A nanobody against the divalent-cation tolerance protein CutA

The surface that this nanobody covers on CutA, from Alphaproteobacteria, includes a loop of histidine, proline and acidic residues, strands bearing aromatic rings and glutamates, and parts of the nearby helices. None of the binders described here has been made or tested; their structures and binding outcomes are all predictions.

Target sequence: MSHSWTYTTWPDPDSAEAAAKQLIEEKLCACANVFRGMISVYRWQGKVETAQEAIMVLKTRTDLAPALCERIVALHPHDEPCVLSLPVDTAGSAAGFLDWIDRETRPSS

Starting nanobody: QLQLVESGGGLVQAGGSMRLSCAASRNIADYGMGWHRQAPGKQRELVAKIFSRGIYYADSVKGRFTISRDNTKNTVYLQMNSLKVEDTAVYYCAAFDDEKRKMYWGQGTQVTVSS

Structure prediction before any mutation:
Amino acid sequence: MSHSWTYTTWPDPDSAEAAAKQLIEEKLCACANVFRGMISVYRWQGKVETAQEAIMVLKTRTDLAPALCERIVALHPHDEPCVLSLPVDTAGSAAGFLDWIDRETRPSS
Amino acid sequence: QLQLVESGGGLVQAGGSMRLSCAASRNIADYGMGWHRQAPGKQRELVAKIFSRGIYYADSVKGRFTISRDNTKNTVYLQMNSLKVEDTAVYYCAAFDDEKRKMYWGQGTQVTVSS
């Protein structure tokens, strides 16, 4: 079973936390980490802008990553939200934590 | 600073209709606009949004709810038809400023659907 972490950015930590709770309840990810105090620097219509945002990192099975991405885009306030899926190195990761991700993303019977 | 004020909520019988309005304090043409709701003991959920790529509806409201905007009046609407008891919630208008990456919320309006 391959695993992925999904890097996302949010306008504030409360919006990230609300989405995280819903995504975990839907079993699309096992857990999420929300980091406040992130400074975004980006170009907008020819001008470099700065904003205070939050980061949320979610951990899931790789086969769920496309569905997780679609669900995040649907929930996200931004038109084109930052949602990036990155692979987890299985050999370099704690096996018990990877097994826990599998258990927490298994559909309820 | 963008301010949003919802109106139109209240009590309605199941099967009925209701239209919510959200008045914005300034031009909303460049904002992503949406409606969220929070039922007692539940987490806040997205109901509908209008954004540059189209319109999104939650599965629970598709075919029954319609979001629209009138940019000349700086107003967003939610037409709710065939209301069900499970639609009972506080409904919040939301706007997202893509340039500043900032979210704005209204104070909410109560919708109660009685059987």
């Amino acid at each position: 079973m391959s695993h992925s972490w999904t890097y996302t950015t949010w306008p504030d930590p409360d919006s990230a936390e609300a989405a995280a709770k819903q995504l975990i309840e839907e079993k699309l990810c096992a857990c999420a980490n929300v980091f406040r105090g992130m400074i975004s620097v980006y170009r907008w219509q020819g001008k470099v802008e700065t904003a205070q945002e939050a980061i949320m990192v979610l951990k899931t099975r790789t086969d769920l990553a496309p569905a997780l991405c679609e669900r995040i885009v649907a929930l996200h306030p931004h038109d084109e939200p930052c949602v990036l899926s990155l692979p987890v190195d299985t050999a370099g990761s704690a096996a018990g934590f990877l097994d826990w991700i599998d258990r927490e993303t298994r559909p309820s019977s | 600073q963008l301010q949003l004020v919802e109106s139109g909520g209240g009590l309605v019988q199941a099967g009925g209709s209701m239209r919510l309005s959200c008045a914005a304090s300034r031009n909303i043409a460049d904002y992503g606009m949406g409606w969220h709701r929070q039922a007692p003991g539940k987490q806040r959920e997205l109901v509908a949004k209008i954004f540059s790529r189209g319109i999104y509806y939650a599965d629970s409201v598709k075919g029954r709810f319609t979001i629209s905007r009138d940019n000349t009046k700086n107003t967003v609407y939610l037409q709710m038809n065939s209301l069900k008891v499970e639609d009972t919630a506080v409904y919040y208008c939301a706007a997202f400023d893509d340039e500043k990456r900032k979210m704005y919320w209204g104070q909410g309006t109560q919708v109660t659907v009685s059987s």

Numbering runs sequentially along each chain and follows no antibody scheme. The binder initially meets CutA through its framework and the binding loops CDR2 and CDR3. Each step edits the template, meaning the best binder so far, and is judged against it.

The first step changes methionine 103 to phenylalanine. Once this edit is in the sequence, predicted affinity is far lower. Met103, in CDR3, rests against the target's Pro11 and Pro77, whereas the variant cannot be placed reliably. A rigid ring may not fit where the flexible methionine does.

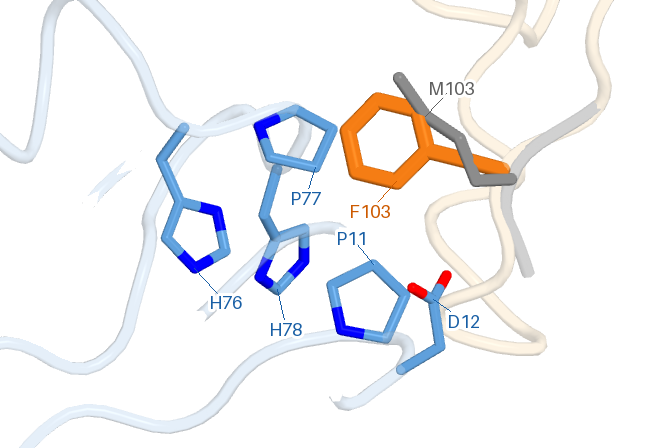
Methionine 103 to phenylalanine, overlaid on the template's pose, with the old side chain gray, the new one orange and target residues, including Pro11 and Pro77, blue. Throughout, dashed lines are the polar contacts of just the one model drawn; some don't hold up in repeat predictions, and the text doesn't count them.

The next step combines phenylalanine 96 to tryptophan, aspartate 98 to glycine and arginine 101 to serine. According to the prediction, these CDR3 edits make the binder much worse at holding CutA. In the template, Phe96 lies against the target's Pro11, Pro77 and His78, Asp98 hydrogen-bonds to that histidine, and Arg101 forms a salt bridge with the target's Glu53. The variant has no dependable pose, and no one edit can be blamed.

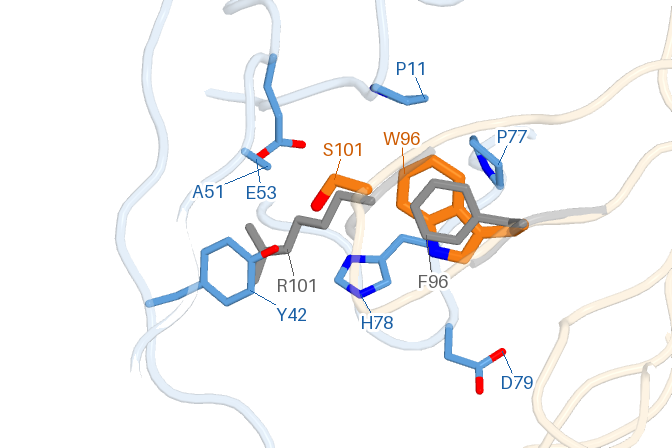
Phenylalanine 96 to tryptophan and arginine 101 to serine, overlaid on the template's pose near target Pro11, Glu53 and Pro77.

The same positions now take phenylalanine 96 to isoleucine, aspartate 98 to arginine and arginine 101 to leucine. Set against the template, this variant is predicted to be a far weaker binder. It gives up both the ring beside the target's prolines and the charge facing its Glu53, but without a credible complex the effects cannot be separated.

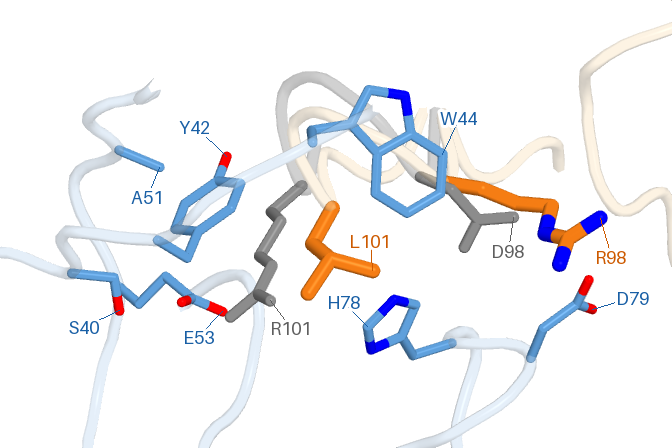
Arginine 101 to leucine and aspartate 98 to arginine, overlaid on the template's pose near target Trp44, Glu53 and Asp79.

With phenylalanine 96 to tyrosine, glutamate 99 to glutamine and arginine 101 to tyrosine in the sequence, computed affinity is much lower. The template's Glu99 touches the target's Trp44 and makes a backbone hydrogen bond to its Tyr42. Two of the edits are chemically modest, yet the combination leaves the binding geometry uncertain.

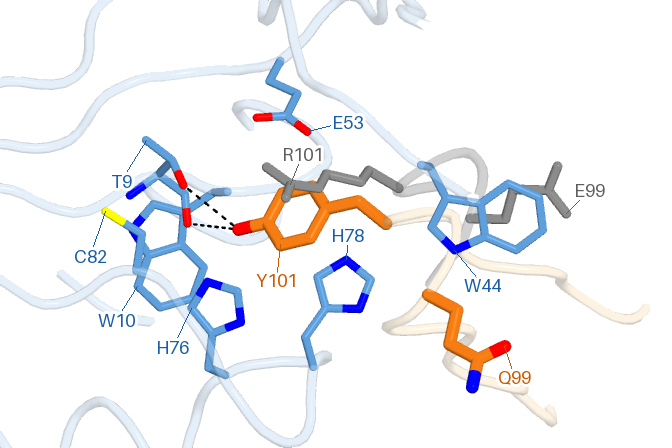
Arginine 101 to tyrosine and glutamate 99 to glutamine, with target Trp44, Glu53 and His78.

Changing aspartate 98 to arginine alone is predicted to make the binder better at holding the target. The aspartate sits close to the like charge of CutA's Asp79. Arginine forms a salt bridge there and stays against the target's Trp44. Turning repulsion into attraction apparently outweighs losing the hydrogen bond to target His78 and the contact between framework Leu46 and target Leu75. This variant becomes the template.

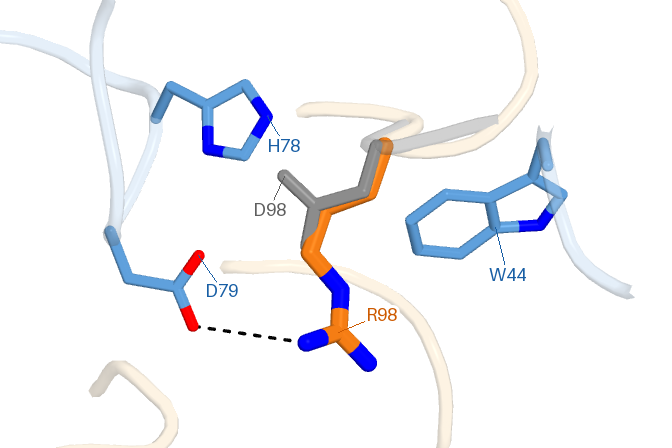
Aspartate 98 to arginine, with target Trp44, His78 and Asp79.

The variant carrying arginine 53 to serine, arginine 98 to tyrosine and arginine 101 to histidine is modelled as a far weaker binder than the template. These arginines, the first in CDR2, pair with the target's Glu80, Asp79 and Glu53 respectively. Removing so much positive charge opposite an acidic surface plausibly explains why no convincing pose emerges.

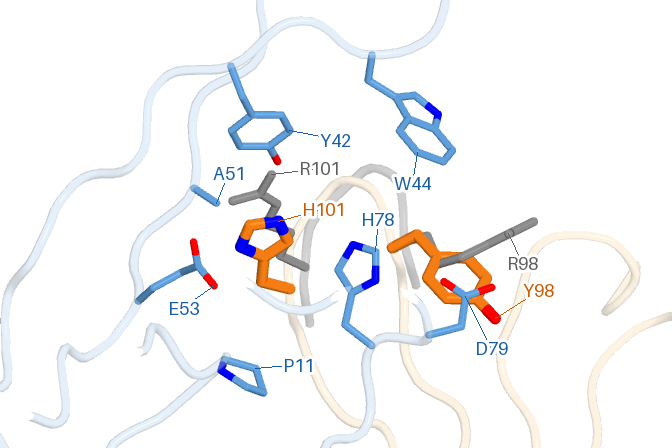
Arginine 101 to histidine and arginine 98 to tyrosine, overlaid on the template's pose near target Trp44, Glu53 and Asp79.

Once glycine 32 to asparagine, arginine 98 to lysine and arginine 101 to serine are in place, expected affinity is higher. Gly32, in CDR1, has no lasting contact, but asparagine hydrogen-bonds to CutA's Asp79 and the backbone of its Pro77. Lys98 preserves the arginine's contacts, Ser101 trades the salt bridge with target Glu53 for a hydrogen bond, and framework Leu46 again meets target Leu75. This step cannot apportion the credit, and all three edits enter the template.

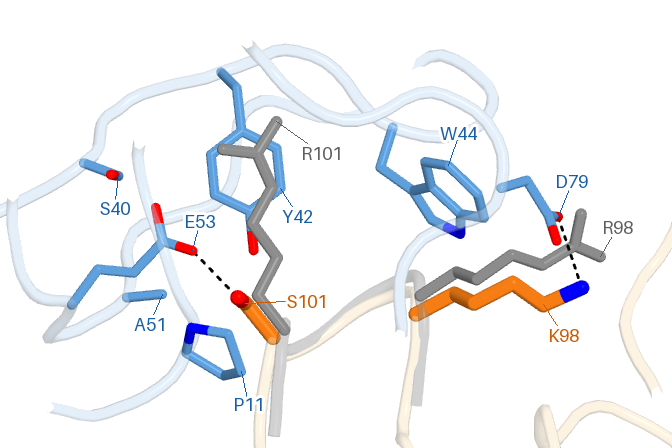
Arginine 101 to serine and arginine 98 to lysine, with target Tyr42, Trp44, Glu53 and Asp79.

According to the prediction, changing asparagine 32 to leucine greatly loosens the binder's hold. Leucine is similar in size, but its side chain cannot hydrogen-bond to the target's Pro77 backbone or Asp79. The variant finds no reliable placement, which suggests that the amide matters here.

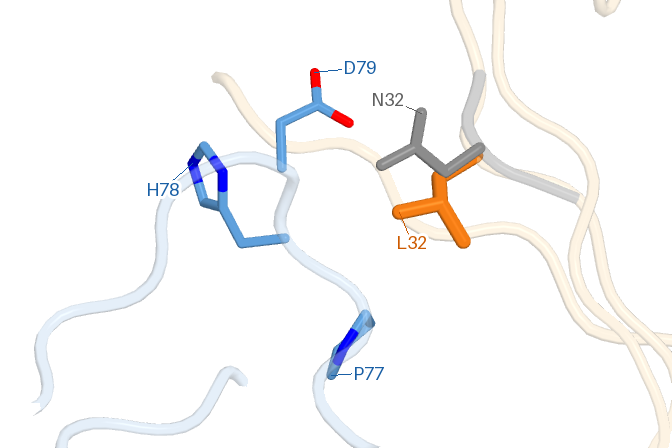
Asparagine 32 to leucine, overlaid on the template's pose near target Pro77, His78 and Asp79.

The serine 101 to arginine variant, set against the template, is a stronger predicted binder. The longer side chain restores the salt bridge with CutA's Glu53 and lies along its Tyr42 and Ala51, although the binder's Glu99 stops resting on target Glu49. The earlier gain from three edits therefore probably comes despite the serine. Arg101 is carried forward.

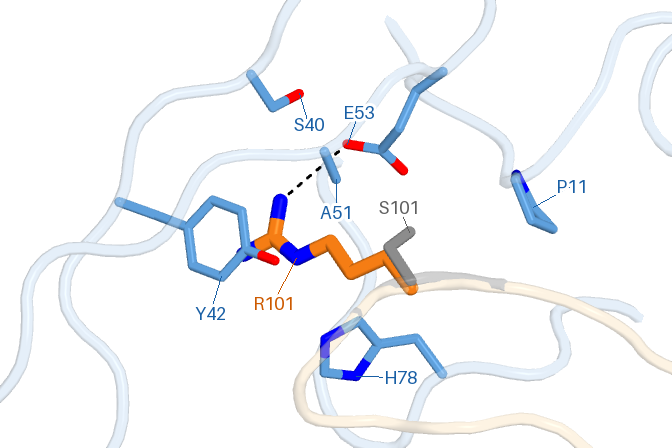
Serine 101 to arginine, with target Tyr42, Ala51 and Glu53.

Another step joins arginine 53 to threonine, phenylalanine 96 to methionine and glutamate 99 to threonine. With these in the sequence, predicted affinity is lower. Met96 keeps the ring's partners and Thr99 keeps the backbone hydrogen bond. In CDR2, the salt bridge to target Glu80 disappears and Ser52 lets go of target Asp79, while the binder's Phe51 and Thr53 settle against that loop. The lost polar contacts may be the cost, though no edit is isolated.

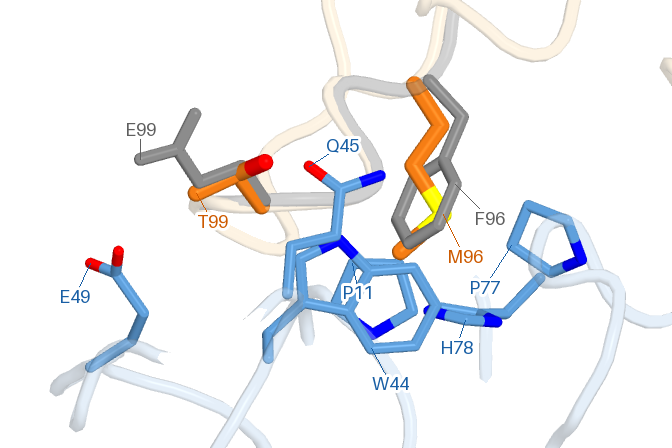
Glutamate 99 to threonine and phenylalanine 96 to methionine, with target Pro11, Trp44, Glu49 and Pro77.

Changing lysine 98 to valine is computed to make the binder worse at holding CutA. Valine still touches the target's Trp44 but cannot pair with its Asp79. Together with the result for arginine in place of aspartate, this points to a preference for positive charge.

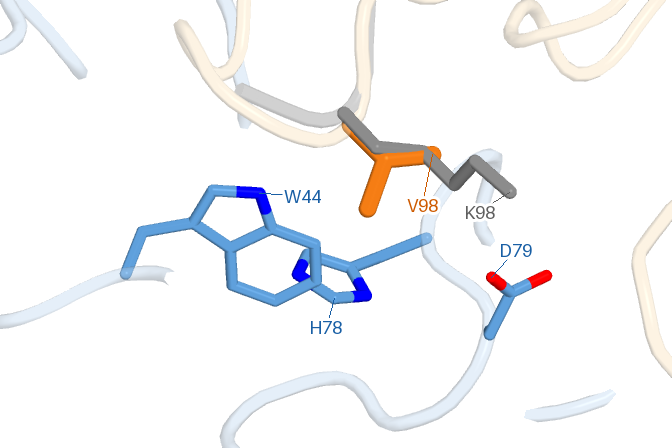
Lysine 98 to valine, with target Trp44, His78 and Asp79.

The lysine 100 to isoleucine variant is predicted to bind about as well as the template. Lys100, in CDR3, forms a salt bridge with CutA's Glu49, while isoleucine only grazes the target's Tyr42 and Ala51. This particular charge pair seems to contribute little, for reasons the contacts do not reveal. The template keeps its lysine.

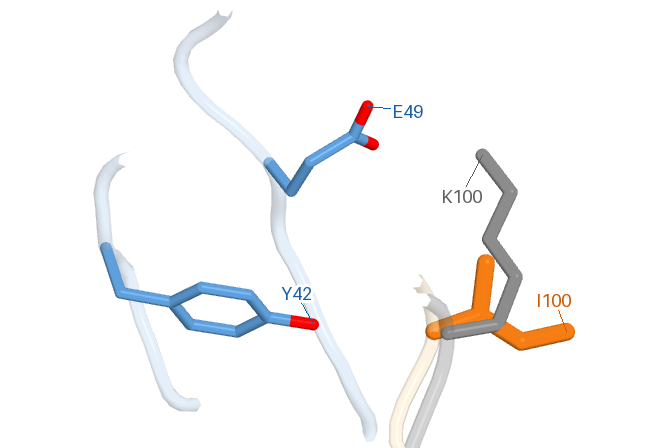
Lysine 100 to isoleucine, with target Tyr42 and Glu49.

Once the edit of phenylalanine 96 to threonine is made, modelled affinity is far lower. No trustworthy complex results. A small polar side chain probably cannot replace the broad face that the ring presents to the target's Pro11, Pro77 and His78.

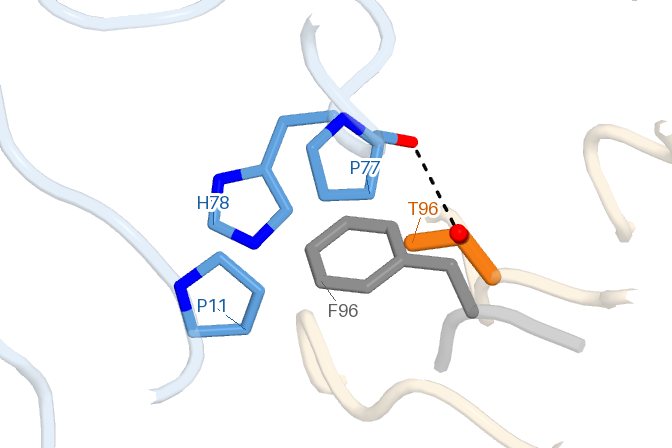
Phenylalanine 96 to threonine, overlaid on the template's pose near target Pro11, Pro77 and His78.

In the prediction, changing asparagine 32 to lysine leaves the binder much worse at holding the target. Although CutA's Asp79 is nearby, the added positive charge yields no well-defined pose. As with leucine, the likely loss is a compact amide able to bond to both that aspartate and the target's backbone.

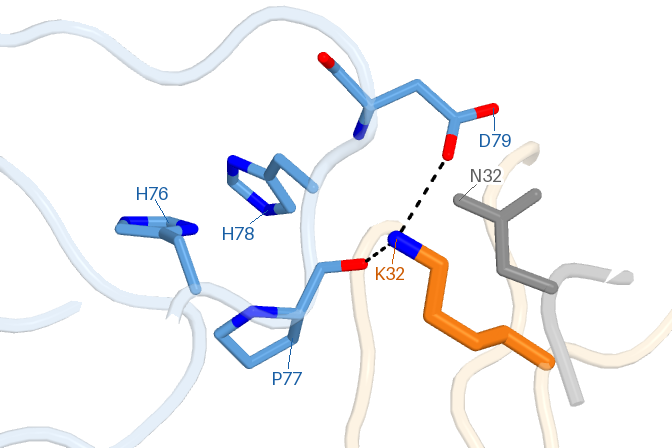
Asparagine 32 to lysine, overlaid on the template's pose near target Pro77, His78 and Asp79.

A variant with serine 52 to tyrosine, lysine 98 to histidine and lysine 100 to tyrosine is expected to be a far weaker binder than the template. The binder's Tyr52 gains a hydrogen bond to target Glu80, and its His98 makes one to target Asp79, but both lysine salt bridges vanish. Since Lys100 appears dispensable alone, the lost charge at 98 and the added bulk at 52 are likelier causes.

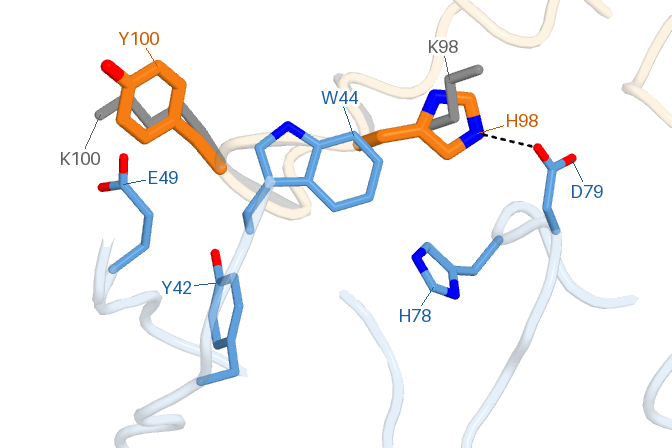
Lysine 98 to histidine and lysine 100 to tyrosine, with target Tyr42, Trp44, Glu49 and Asp79.

With phenylalanine 51 to asparagine in the sequence, predicted affinity is essentially unchanged. This CDR2 ring only brushes the target's Asp79. Asparagine sits more fully against that residue, while the binder's Ser52 loses its packing there but keeps its hydrogen bonds. The template retains Phe51.

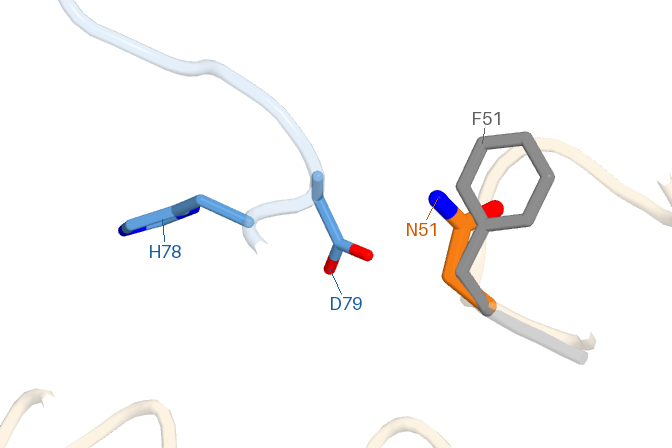
Phenylalanine 51 to asparagine, with target His78 and Asp79.

Changing arginine 101 to tyrosine is predicted to weaken the binder's hold sharply. The ring touches CutA's Glu53 and His78, but forms no salt bridge and leaves the target's Tyr42 and Ala51. As with serine, contact with the glutamate seems a poor substitute for arginine's charge and reach.

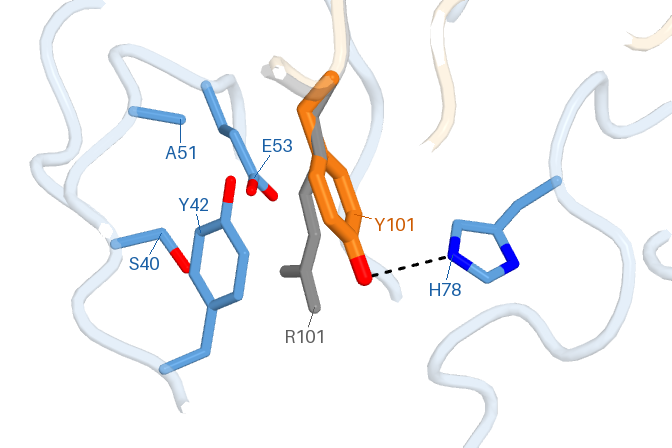
Arginine 101 to tyrosine, with target Tyr42, Ala51, Glu53 and His78.

Set against the template, the variant with serine 52 to arginine, arginine 53 to lysine and arginine 101 to phenylalanine is a far weaker predicted binder. Arg52 loses the serine's hydrogen bonds to target Asp79, and Lys53 scarcely reaches target Glu80. Phe101 spreads over CutA's Thr9, Trp10, Pro11, Glu53 and His78 without a salt bridge. The new packing apparently cannot repay the combined polar losses.

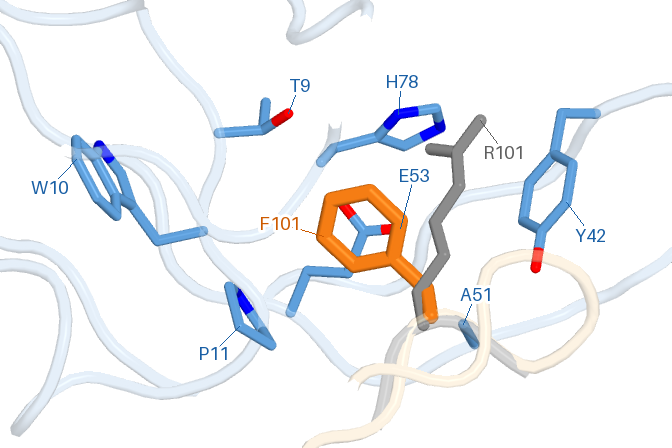
Arginine 101 to phenylalanine, with target Thr9, Trp10, Pro11, Glu53 and His78.

The best design of the series is: QLQLVESGGGLVQAGGSMRLSCAASRNIADYNMGWHRQAPGKQRELVAKIFSRGIYYADSVKGRFTISRDNTKNTVYLQMNSLKVEDTAVYYCAAFDKEKRKMYWGQGTQVTVSS

It differs from the start by glycine 32 to asparagine and aspartate 98 to lysine. It is predicted to bind far better, and its interface is modelled with confidence.

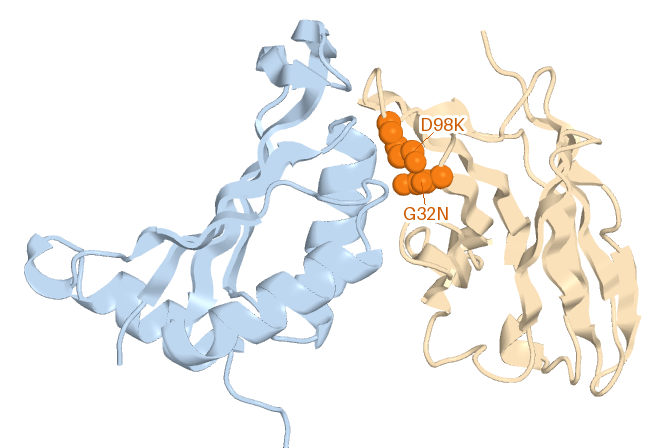
The whole final complex, with CutA pale blue, the nanobody pale orange and its changed side chains, Asn32 and Lys98, as orange spheres.

The predictions favor a binder that answers CutA's acidic residues with well-placed charges and hydrogen bonds. The target's Asp79 is the focus, met by the binder's Asn32, Ser52 and a long positive side chain at 98 that also lies against target Trp44. Arginine is favored at 101, facing target Glu53 and Tyr42, while the binder's Phe96 and Met103 cover target Pro11 and Pro77. Ser52 and Arg53, the partner of target Glu80, look worth keeping, though they are edited only in combinations. Binder positions 51 and 100 tolerate the single edits tried.

The choices that the predictions disfavor in the binder are an acidic or small nonpolar residue at 98, leucine or lysine at 32, threonine at 96, phenylalanine at 103, and serine or an aromatic ring at 101. Even on this acidic surface, positive charge appears to help only where the side chain also suits the site.